# Tuning an antibody Fv against a bacterial cofactor biosynthesis protein

The target, a bacterial dinitrogenase iron-molybdenum cofactor biosynthesis domain-containing protein: MRIAFTSTGKSWDSIIDSRFGRTEYIVIFDEETKTLELVDNSAVKNEAHGAGTATAQKMYEVKPDVLITGNGPGETAATALKNLNMKIYVDAHNLTLEQAYESYRNGALKEI

The starting antibody Fv: VH: DVQLQESGPSLVKPSQTLSLTCSVTGDSVTRNSWSWIRKFPGNRLEYMGYVLSLGILYYNPSLKSRISITRDTSKNQYYLDLNSVTTEDTATYYCANKGLDYWGQGTLVTVSA VL: DIVLTQSPATLSVTPGNSVSLSCRASQSVSKYLHWYQQKSHESPRLLIKYVSQSMSGIPSRFSGSGSGTDFTLSINSVETEDFGMYFCQQSFDEPHTFGGGTKLEIK

Modelled complex:
């Protein structure tokens, strides 16, 4: 499975970005290859409006199986994501990517 | 209260495998993430690699396929194997947690004919 | 690899005076910059994580600042126990890397 995190950095020690739409990075863990892939989403910081939709578009380009984030997508972004076959887990606030992944694997994160 | 202790040979010949043990007390080796760091003569530190609590490995590309990190839950230990060593692998080796807030004492390994 | 450049290499100071140690990253490391102290014959000790977050038990005379590529460790009123090596380390990207160190020594 390909597991996406909204992240403030590029590594397992990075902190989950609680914001879906304004996340600077999307980090993808491929469970089969055991590798991390970085998706630079930093251009959204220049968006006055529509950051959530732009980040949702990035999810369509990457097509992860799972998204782990803090607050989760707002209503507009969530609607934009409905056609992805992607599970969304929320409330990973203040966790490292490693801690968020462990919580996901242990069934401790809320699915929306 | 986590404590880490390195053990292994202090002298290894070129082309051999350097094998070190880290004994962990005060935590389970599978409930945390663990790393190996080395300090070369001249005070240069290198992050060698780590194993996550779920068993996911990371190895510094500078070590290529020479490095292996493994765990033994029954002994509460984790290990470093470094293959095909040269004199350039002479360093003080540290075990530490991945966040580097708990360190072992360090063990000097000299690679010499 | 992200290169961390520490300056000066050696810093001589009279106890009681204040000093600043510099760490410059070859690219932004965001807030993922940490400081370690290593005294002779000891293991490294984490002083400050995430630029400015002091670890438990670290004297208040130690403080960190900076962002992006330029970071500073400040020691107000240096004490004799503070002499030794200081390293910065980034955890923004893999491999995690260390600076070359600053030796703090008595003047």
């Amino acid at each position: 499975m390909r597991i996406a995190f909204t992240s403030t950095g590029k590594s397992w020690d990075s902190i989950i970005d609680s914001r879906f739409g304004r996340t600077e990075y999307i980090v993808i863990f491929d469970e089969e290859t055991k590798t991390l892939e970085l998706v630079d989403n930093s251009a959204v910081k220049n968006e006055a409006h529509g950051a959530g939709t732009a980040t949702a578009q990035k999810m369509y380009e990457v097509k992860p199986d799972v998204l782990i984030t803090g607050n989760g997508p707002g209503e507009t972004a969530a609607t934009a994501l409905k056609n992805l076959n992607m599970k969304i887990y929320v409330d990973a606030h203040n966790l490292t990517l490693e801690q968020a992944y462990e919580s996901y694997r242990n069934g401790a994160l809320k699915e929306i | 209260d986590v404590q880490l202790q390195e053990s292994g040979p202090s002298l290894v010949k070129p082309s051999q495998t350097l094998s070190l043990t880290c004994s962990v007390t005060g935590d389970s080796v599978t409930r945390n993430s663990w790393s190996w760091i080395r300090k070369f003569p001249g005070n240069r530190l290198e992050y060698m690699g780590y194993v996550l609590s779920l068993g996911i490995l990371y190895y510094n590309p500078s070590l290529k396929s020479r490095i292996s990190i493994t765990r033994d839950t029954s002994k509460n230990q984790y290990y470093l194997d470094l293959n095909s060593v040269t004199t350039e692998d002479t360093a003080t080796y540290y075990c530490a947690n991945k966040g580097l807030d708990y360190w072992g004492q360090g063990t000097l390994v000299t690679v010499s004919a | 690899d992200i290169v961390l450049t520490q300056s000066p290499a050696t810093l001589s100071v009279t106890p009681g005076n204040s000093v600043s140690l510099s760490c410059r990253a070859s690219q932004s490391v965001s807030k993922y910059l940490h400081w370690y102290q290593q005294k002779s014959h000891e293991s490294p000790r984490l002083l400050i994580k995430y630029v400015s977050q002091s670890m438990s038990g670290i004297p208040s005379r130690f403080s960190g600042s900076g962002s992006g590529t330029d970071f500073t460790l400040s020691i107000n009123s240096v004490e004799t126990e503070d002499f030794g090596m200081y390293f910065c380390q980034q955890s923004f990207d893999e491999p995690h890397t260390f600076g070359g160190g600053t030796k703090l020594e008595i003047k």

Heavy-chain residues carry the prefix H:, light-chain residues carry L:, and unprefixed residues belong to the target. Numbering runs sequentially along each chain. All structures and binding effects were computed, not measured.

The site centred on a target loop running from T8 to I15. Beside it lay strand residues including Y25 and F29, and a helical surface bearing E98, Y101 and R105. The light chain followed the loop, CDR-H2 covered W12 and the helical surface, and H:K98 of CDR-H3 bridged D13 and E98. Each step was compared with the parent sequence, the best design up to that point.

## The loop and the surface around W12

Step 1, L:Y50F + L:F92Y, was classified as affinity-reducing in the prediction. In CDR-L2, position 50 only grazed D13 and I15 with either ring. In CDR-L3, L:Y92 kept its contacts with G9 and K10 but traded packing against Y25 for a hydrogen bond. That spot may prefer a nonpolar ring, although the hydroxyl lost at position 50 could also have mattered.

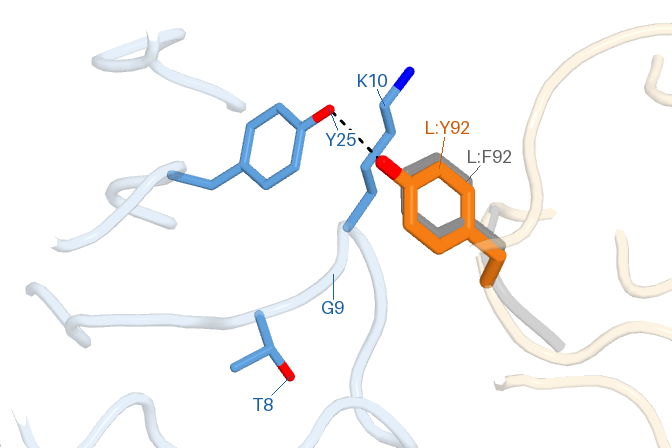
L:F92Y near T8, G9, K10 and Y25, with the old side chain in gray, the new one in orange and target residues in blue. These views use one predicted model apiece and draw its polar contacts as dashes; the description keeps to bonds found in a majority of the models.

In step 2, the H:L52F + H:I56P variant was predicted to be a far weaker binder than the parent. In CDR-H2, H:L52 had rested against W12 and E98, and H:I56 against W12, F29 and Y101. The variant could not be placed reliably on the target. A bulky ring might have crowded W12, or proline might have distorted the CDR.

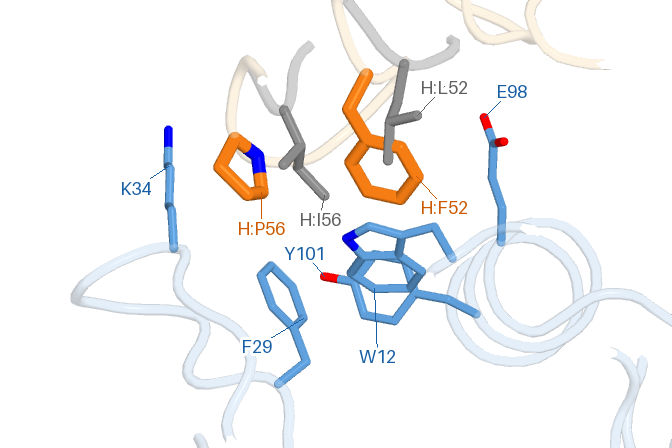
H:L52F + H:I56P with W12, F29, K34, E98 and Y101.

In step 3, H:L52M + L:S91I boosted predicted binding, and the variant became the parent. H:M52 touched W12 and E98 as leucine had, and L:I91 in CDR-L3 kept the backbone hydrogen bond to S11. Elsewhere, L:Y50 gained a hydrogen bond to the D13 backbone. Flexible methionine or the larger isoleucine may have improved the fit, but neither was tested alone.

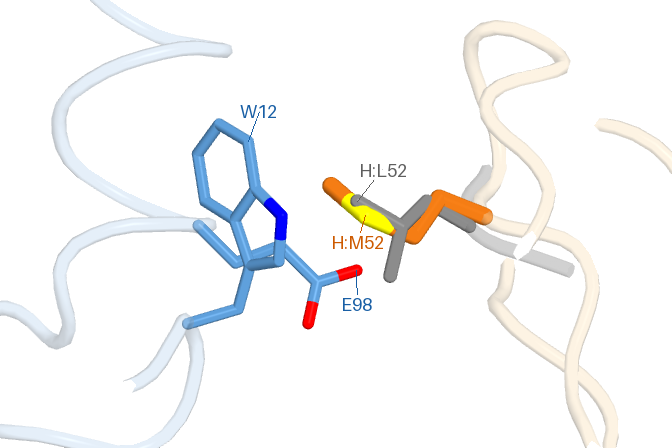
H:L52M beside W12 and E98.

Under L:Y32L, in step 4, predicted affinity moved upward, and the mutation was kept. This CDR-L1 tyrosine had hydrogen-bonded to T8 and the I15 backbone while lying against T8, G9 and S14. Leucine retained only the S14 contact. L:Y50 now leaned on I15, while H:I56 lost Y101. The contacts did not readily explain the gain, though a smaller side chain may have let the loop settle better.

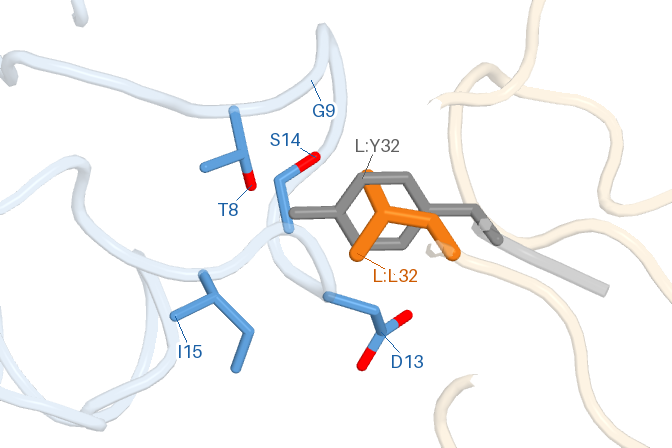
L:Y32L with T8, G9, D13, S14 and I15.

## The acidic residues D13, E98 and E102

The prediction classed step 5, L:K31S + L:I91R, as affinity-reducing. Position 31 in CDR-L1 had no lasting target contact before or after. L:R91 preserved isoleucine's contacts with S11 and D13 and added a salt bridge to D13. Because H:K98 already paired with that aspartate, another positive charge may not have repaid the cost of shedding its water.

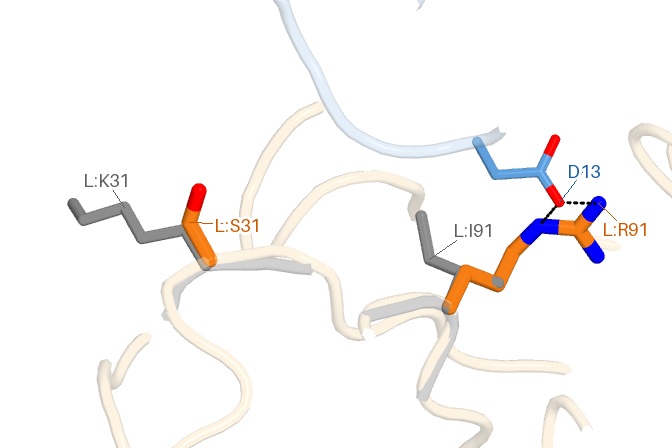
L:I91R + L:K31S, shown with D13.

The H:S53E + H:K98R variant of step 6 was a weaker predicted binder than the parent. In CDR-H2, H:S53 had hydrogen-bonded to E102, whereas glutamate put a negative charge beside it. H:R98 kept the salt bridges to D13 and E98 but lost lysine's close packing with E98. Repulsion, a poorer fit or both could have been responsible.

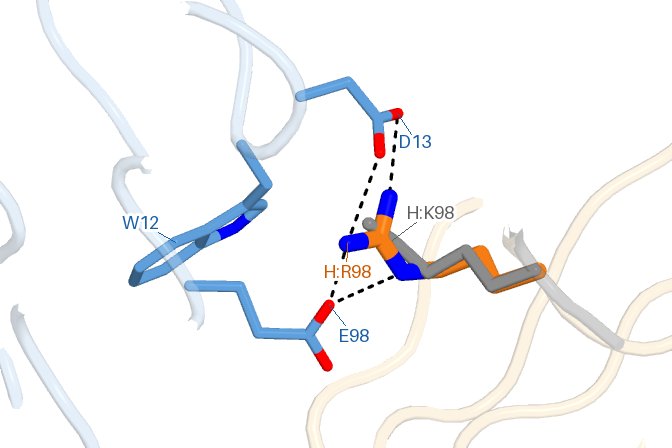
H:K98R with W12, D13 and E98.

In step 7, H:S53R did not appreciably alter predicted binding, so the parent stayed. Arginine replaced the hydrogen bond to E102 with a salt bridge. If this pair was exposed, competition from water and the cost of ordering a long side chain could have cancelled its benefit.

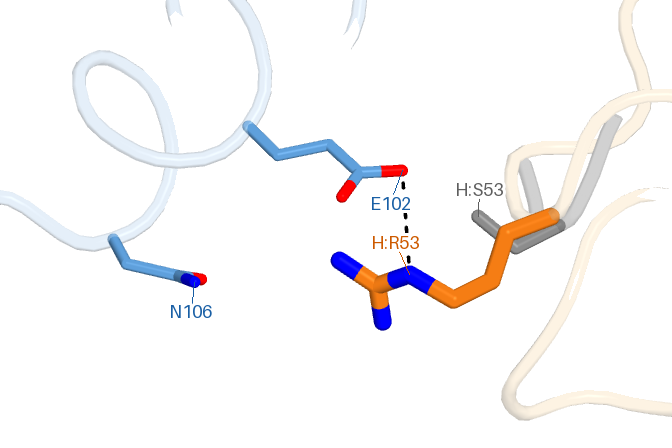
H:S53R near E102 and N106.

Under H:K98N + L:L32S, in step 8, predicted affinity fell sharply. Short, neutral asparagine lost the salt bridges to D13 and E98. L:S32 gave up the S14 contact and only brushed T8. A new salt bridge between L:D93 and K10 did not compensate. Leaving the acidic pair without its lysine was a likely cause, though the serine may have contributed.

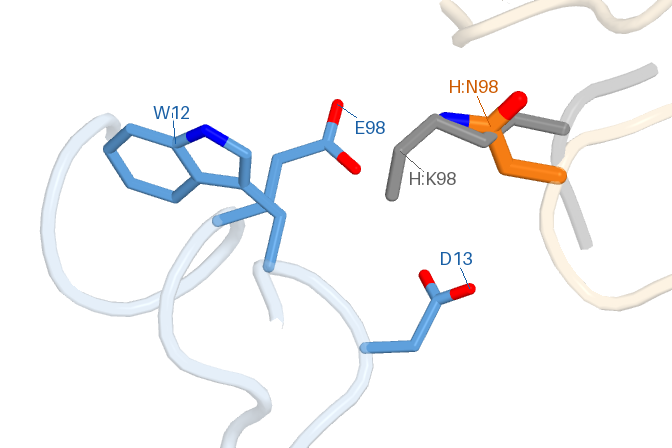
H:K98N with W12, D13 and E98.

## Side chains facing the T8–I15 loop

Step 9, H:Y50F + L:F92L, was computed to be strongly affinity-reducing. In CDR-H2, H:F50 sat more firmly against W12 than tyrosine had. However, L:F92 had covered G9, K10 and Y25 and made backbone hydrogen bonds with K10 and S11, whereas leucine only skimmed the loop. Neighbouring contacts with S14 and D13 also disappeared. A flat ring probably helped seat CDR-L3, since glycine leaves the backbone open for close packing, but the mutations were not separated.

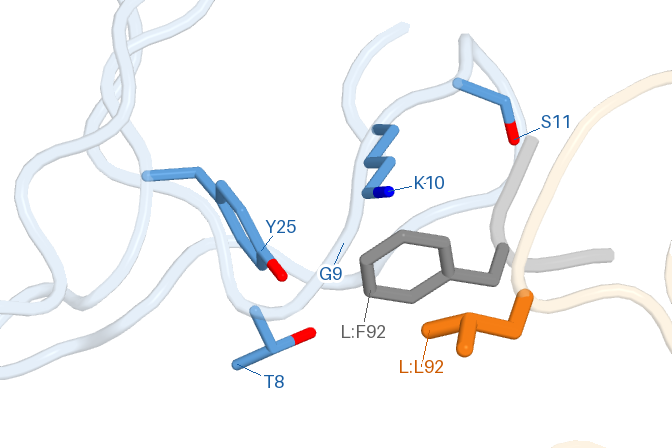
L:F92L with T8, G9, K10, S11 and Y25.

The L:L32H + L:P95H variant of step 10 was a stronger predicted binder and became the parent. L:H32 kept the S14 contact, lay against T8 and restored hydrogen bonds to T8 and the I15 backbone. Histidine thus offered tyrosine-like bonding from a smaller side chain. Position 95 made no persistent target contact, but removing proline may have reshaped CDR-L3, where L:E94 gained a hydrogen bond to the W12 backbone. Either mutation could have helped.

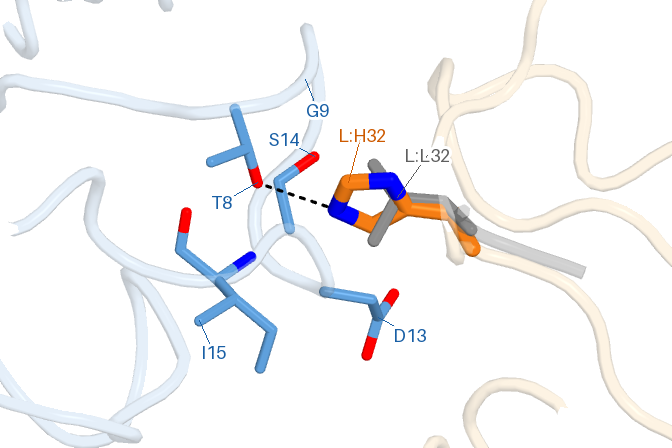
L:L32H with T8, G9, D13, S14 and I15.

In step 11, H:S33Y + L:D93F greatly reduced predicted binding. In CDR-H1, H:S33 had hydrogen-bonded to E98. Tyrosine instead reached D13, and H:K98 lost its salt bridge there. L:F93 lay against K10, which aspartate had hardly reached. The large tyrosine plausibly disrupted the polar network by more than the new packing could repay.

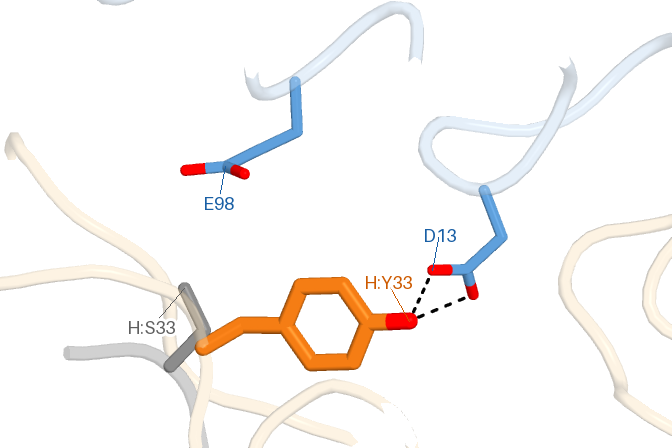
H:S33Y with D13 and E98.

Under H:M52Y + L:I91E, in step 12, predicted affinity dropped steeply, and no dependable bound arrangement emerged. Methionine had touched W12 and E98, and isoleucine had touched D13. As in step 2, a ring at position 52 may have been too bulky, while glutamate could have been repelled by D13.

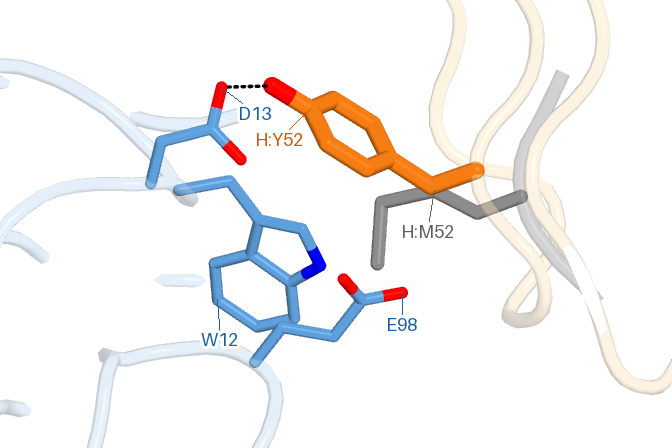
H:M52Y with W12, D13 and E98.

## The flanks of the site

Step 13 tested H:S53R on the updated parent and was classified as neutral for predicted affinity. Serine no longer held a steady target contact, while arginine both lay against E102 and formed a salt bridge with it. Again, a plausible charge pair brought no clear benefit, and it was not kept.

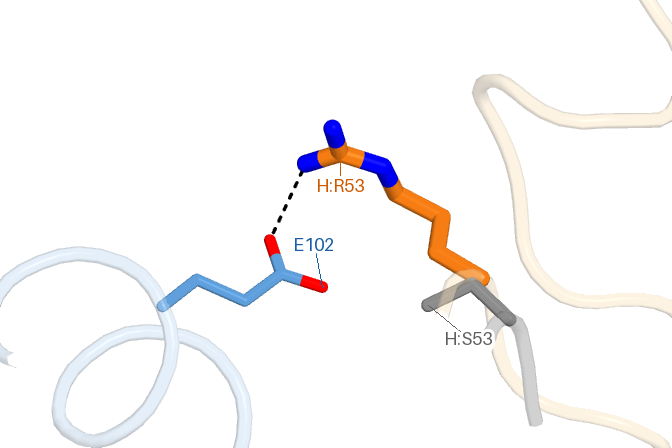
H:S53R beside E102.

In step 14, the H:D101E + L:H32Y variant was predicted to bind more weakly than the parent. Position 101 in CDR-H3 had no stable target contact with either acid. L:Y32 reproduced histidine's hydrogen bonds and added packing against I15. The contacts did not explain the loss. It agreed with step 4 in disfavoring tyrosine, but an indirect effect of H:D101E remained possible.

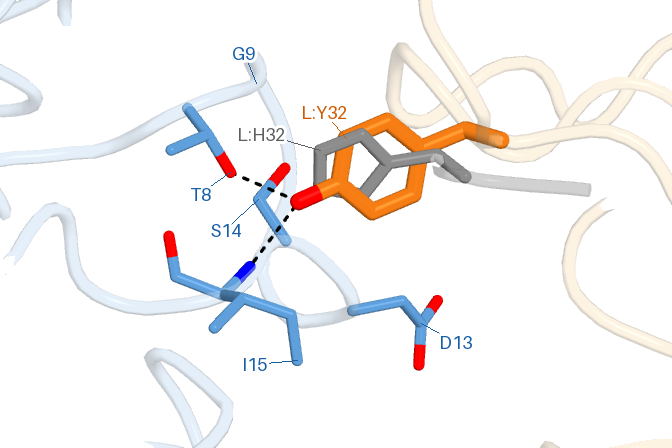
L:H32Y with T8, G9, D13, S14 and I15.

In step 15, L:D93E left predicted binding essentially unchanged and was not kept. Both acids had only glancing contact with K10 and S11, so the extra methylene apparently found nothing useful to reach.

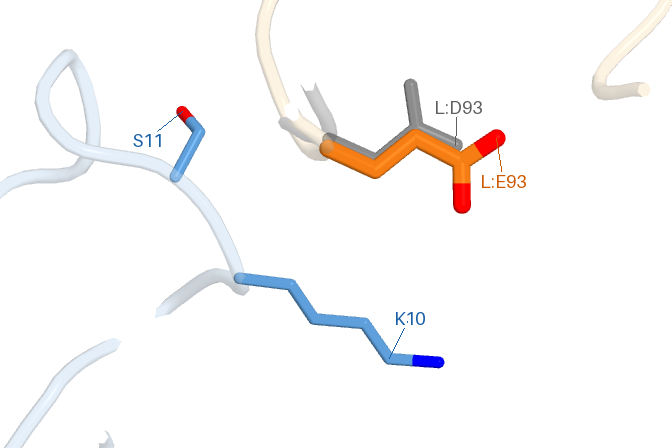
L:D93E near K10 and S11.

Under L:S30H + L:E94S, in step 16, predicted affinity barely moved, and the parent was retained. In CDR-L1, histidine exchanged a faint T8 contact for a hydrogen bond to E24. L:S94 lost glutamate's S11 packing and its bond to the W12 backbone, but removed a negative charge near D13. These gains and losses may have offset each other.

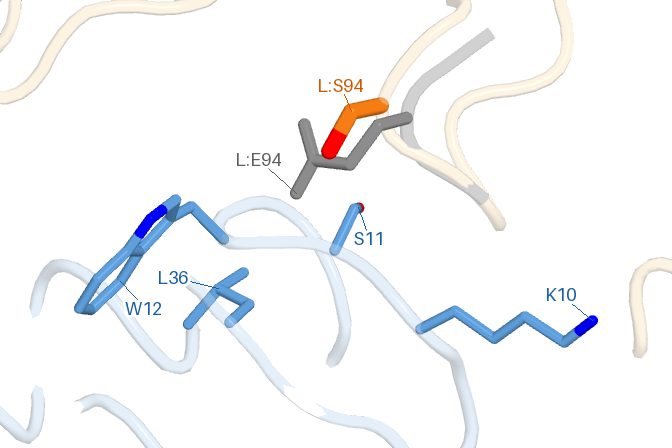
L:E94S with K10, S11, W12 and L36.

## What this target wants from a binder

The best design came from step 10 and carried H:L52M + L:Y32H + L:S91I + L:P95H. Its interface was confidently modelled, and it was predicted to bind far better than the starting Fv.

Its sequence: VH: DVQLQESGPSLVKPSQTLSLTCSVTGDSVTRNSWSWIRKFPGNRLEYMGYVMSLGILYYNPSLKSRISITRDTSKNQYYLDLNSVTTEDTATYYCANKGLDYWGQGTLVTVSA VL: DIVLTQSPATLSVTPGNSVSLSCRASQSVSKHLHWYQQKSHESPRLLIKYVSQSMSGIPSRFSGSGSGTDFTLSINSVETEDFGMYFCQQIFDEHHTFGGGTKLEIK

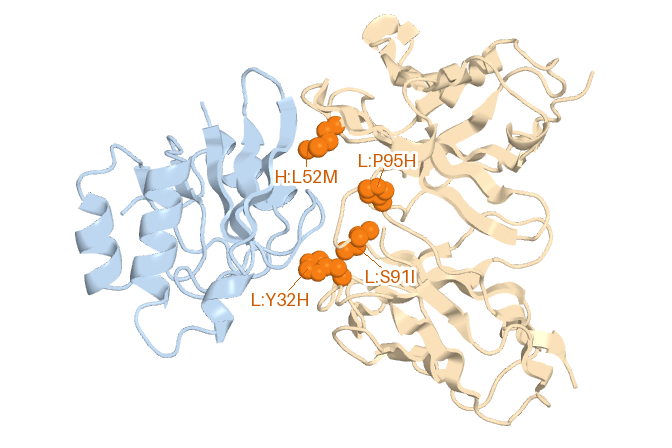
The whole final complex, with the target in pale blue, the binder in pale orange and side chains that differ from the start as orange spheres.

Along the loop, the predictions favored a compact hydrogen-bonding ring at L:32 and phenylalanine at L:92, over G9, K10 and Y25. They also favored uncharged isoleucine at L:91, with tyrosine at L:50 bonding to the D13 backbone. On the heavy chain, they favored lysine at H:98 between D13 and E98, supported by a small serine at H:33. Methionine at H:52, H:L54 and H:I56 supplied nonpolar cover for W12, Y101 and F29.

The predictions disfavored variants with rings at H:52 or H:33, proline at H:56, either charge at L:91, an acid facing E102, or replacements for H:K98 or L:F92. These warnings came from paired mutations, so individual blame remained uncertain. Arginine at H:53 and a longer acid at L:93 offered no clear gain. Overall, the predictions favored a close fit to the loop and an intact D13–E98 network over additional salt bridges.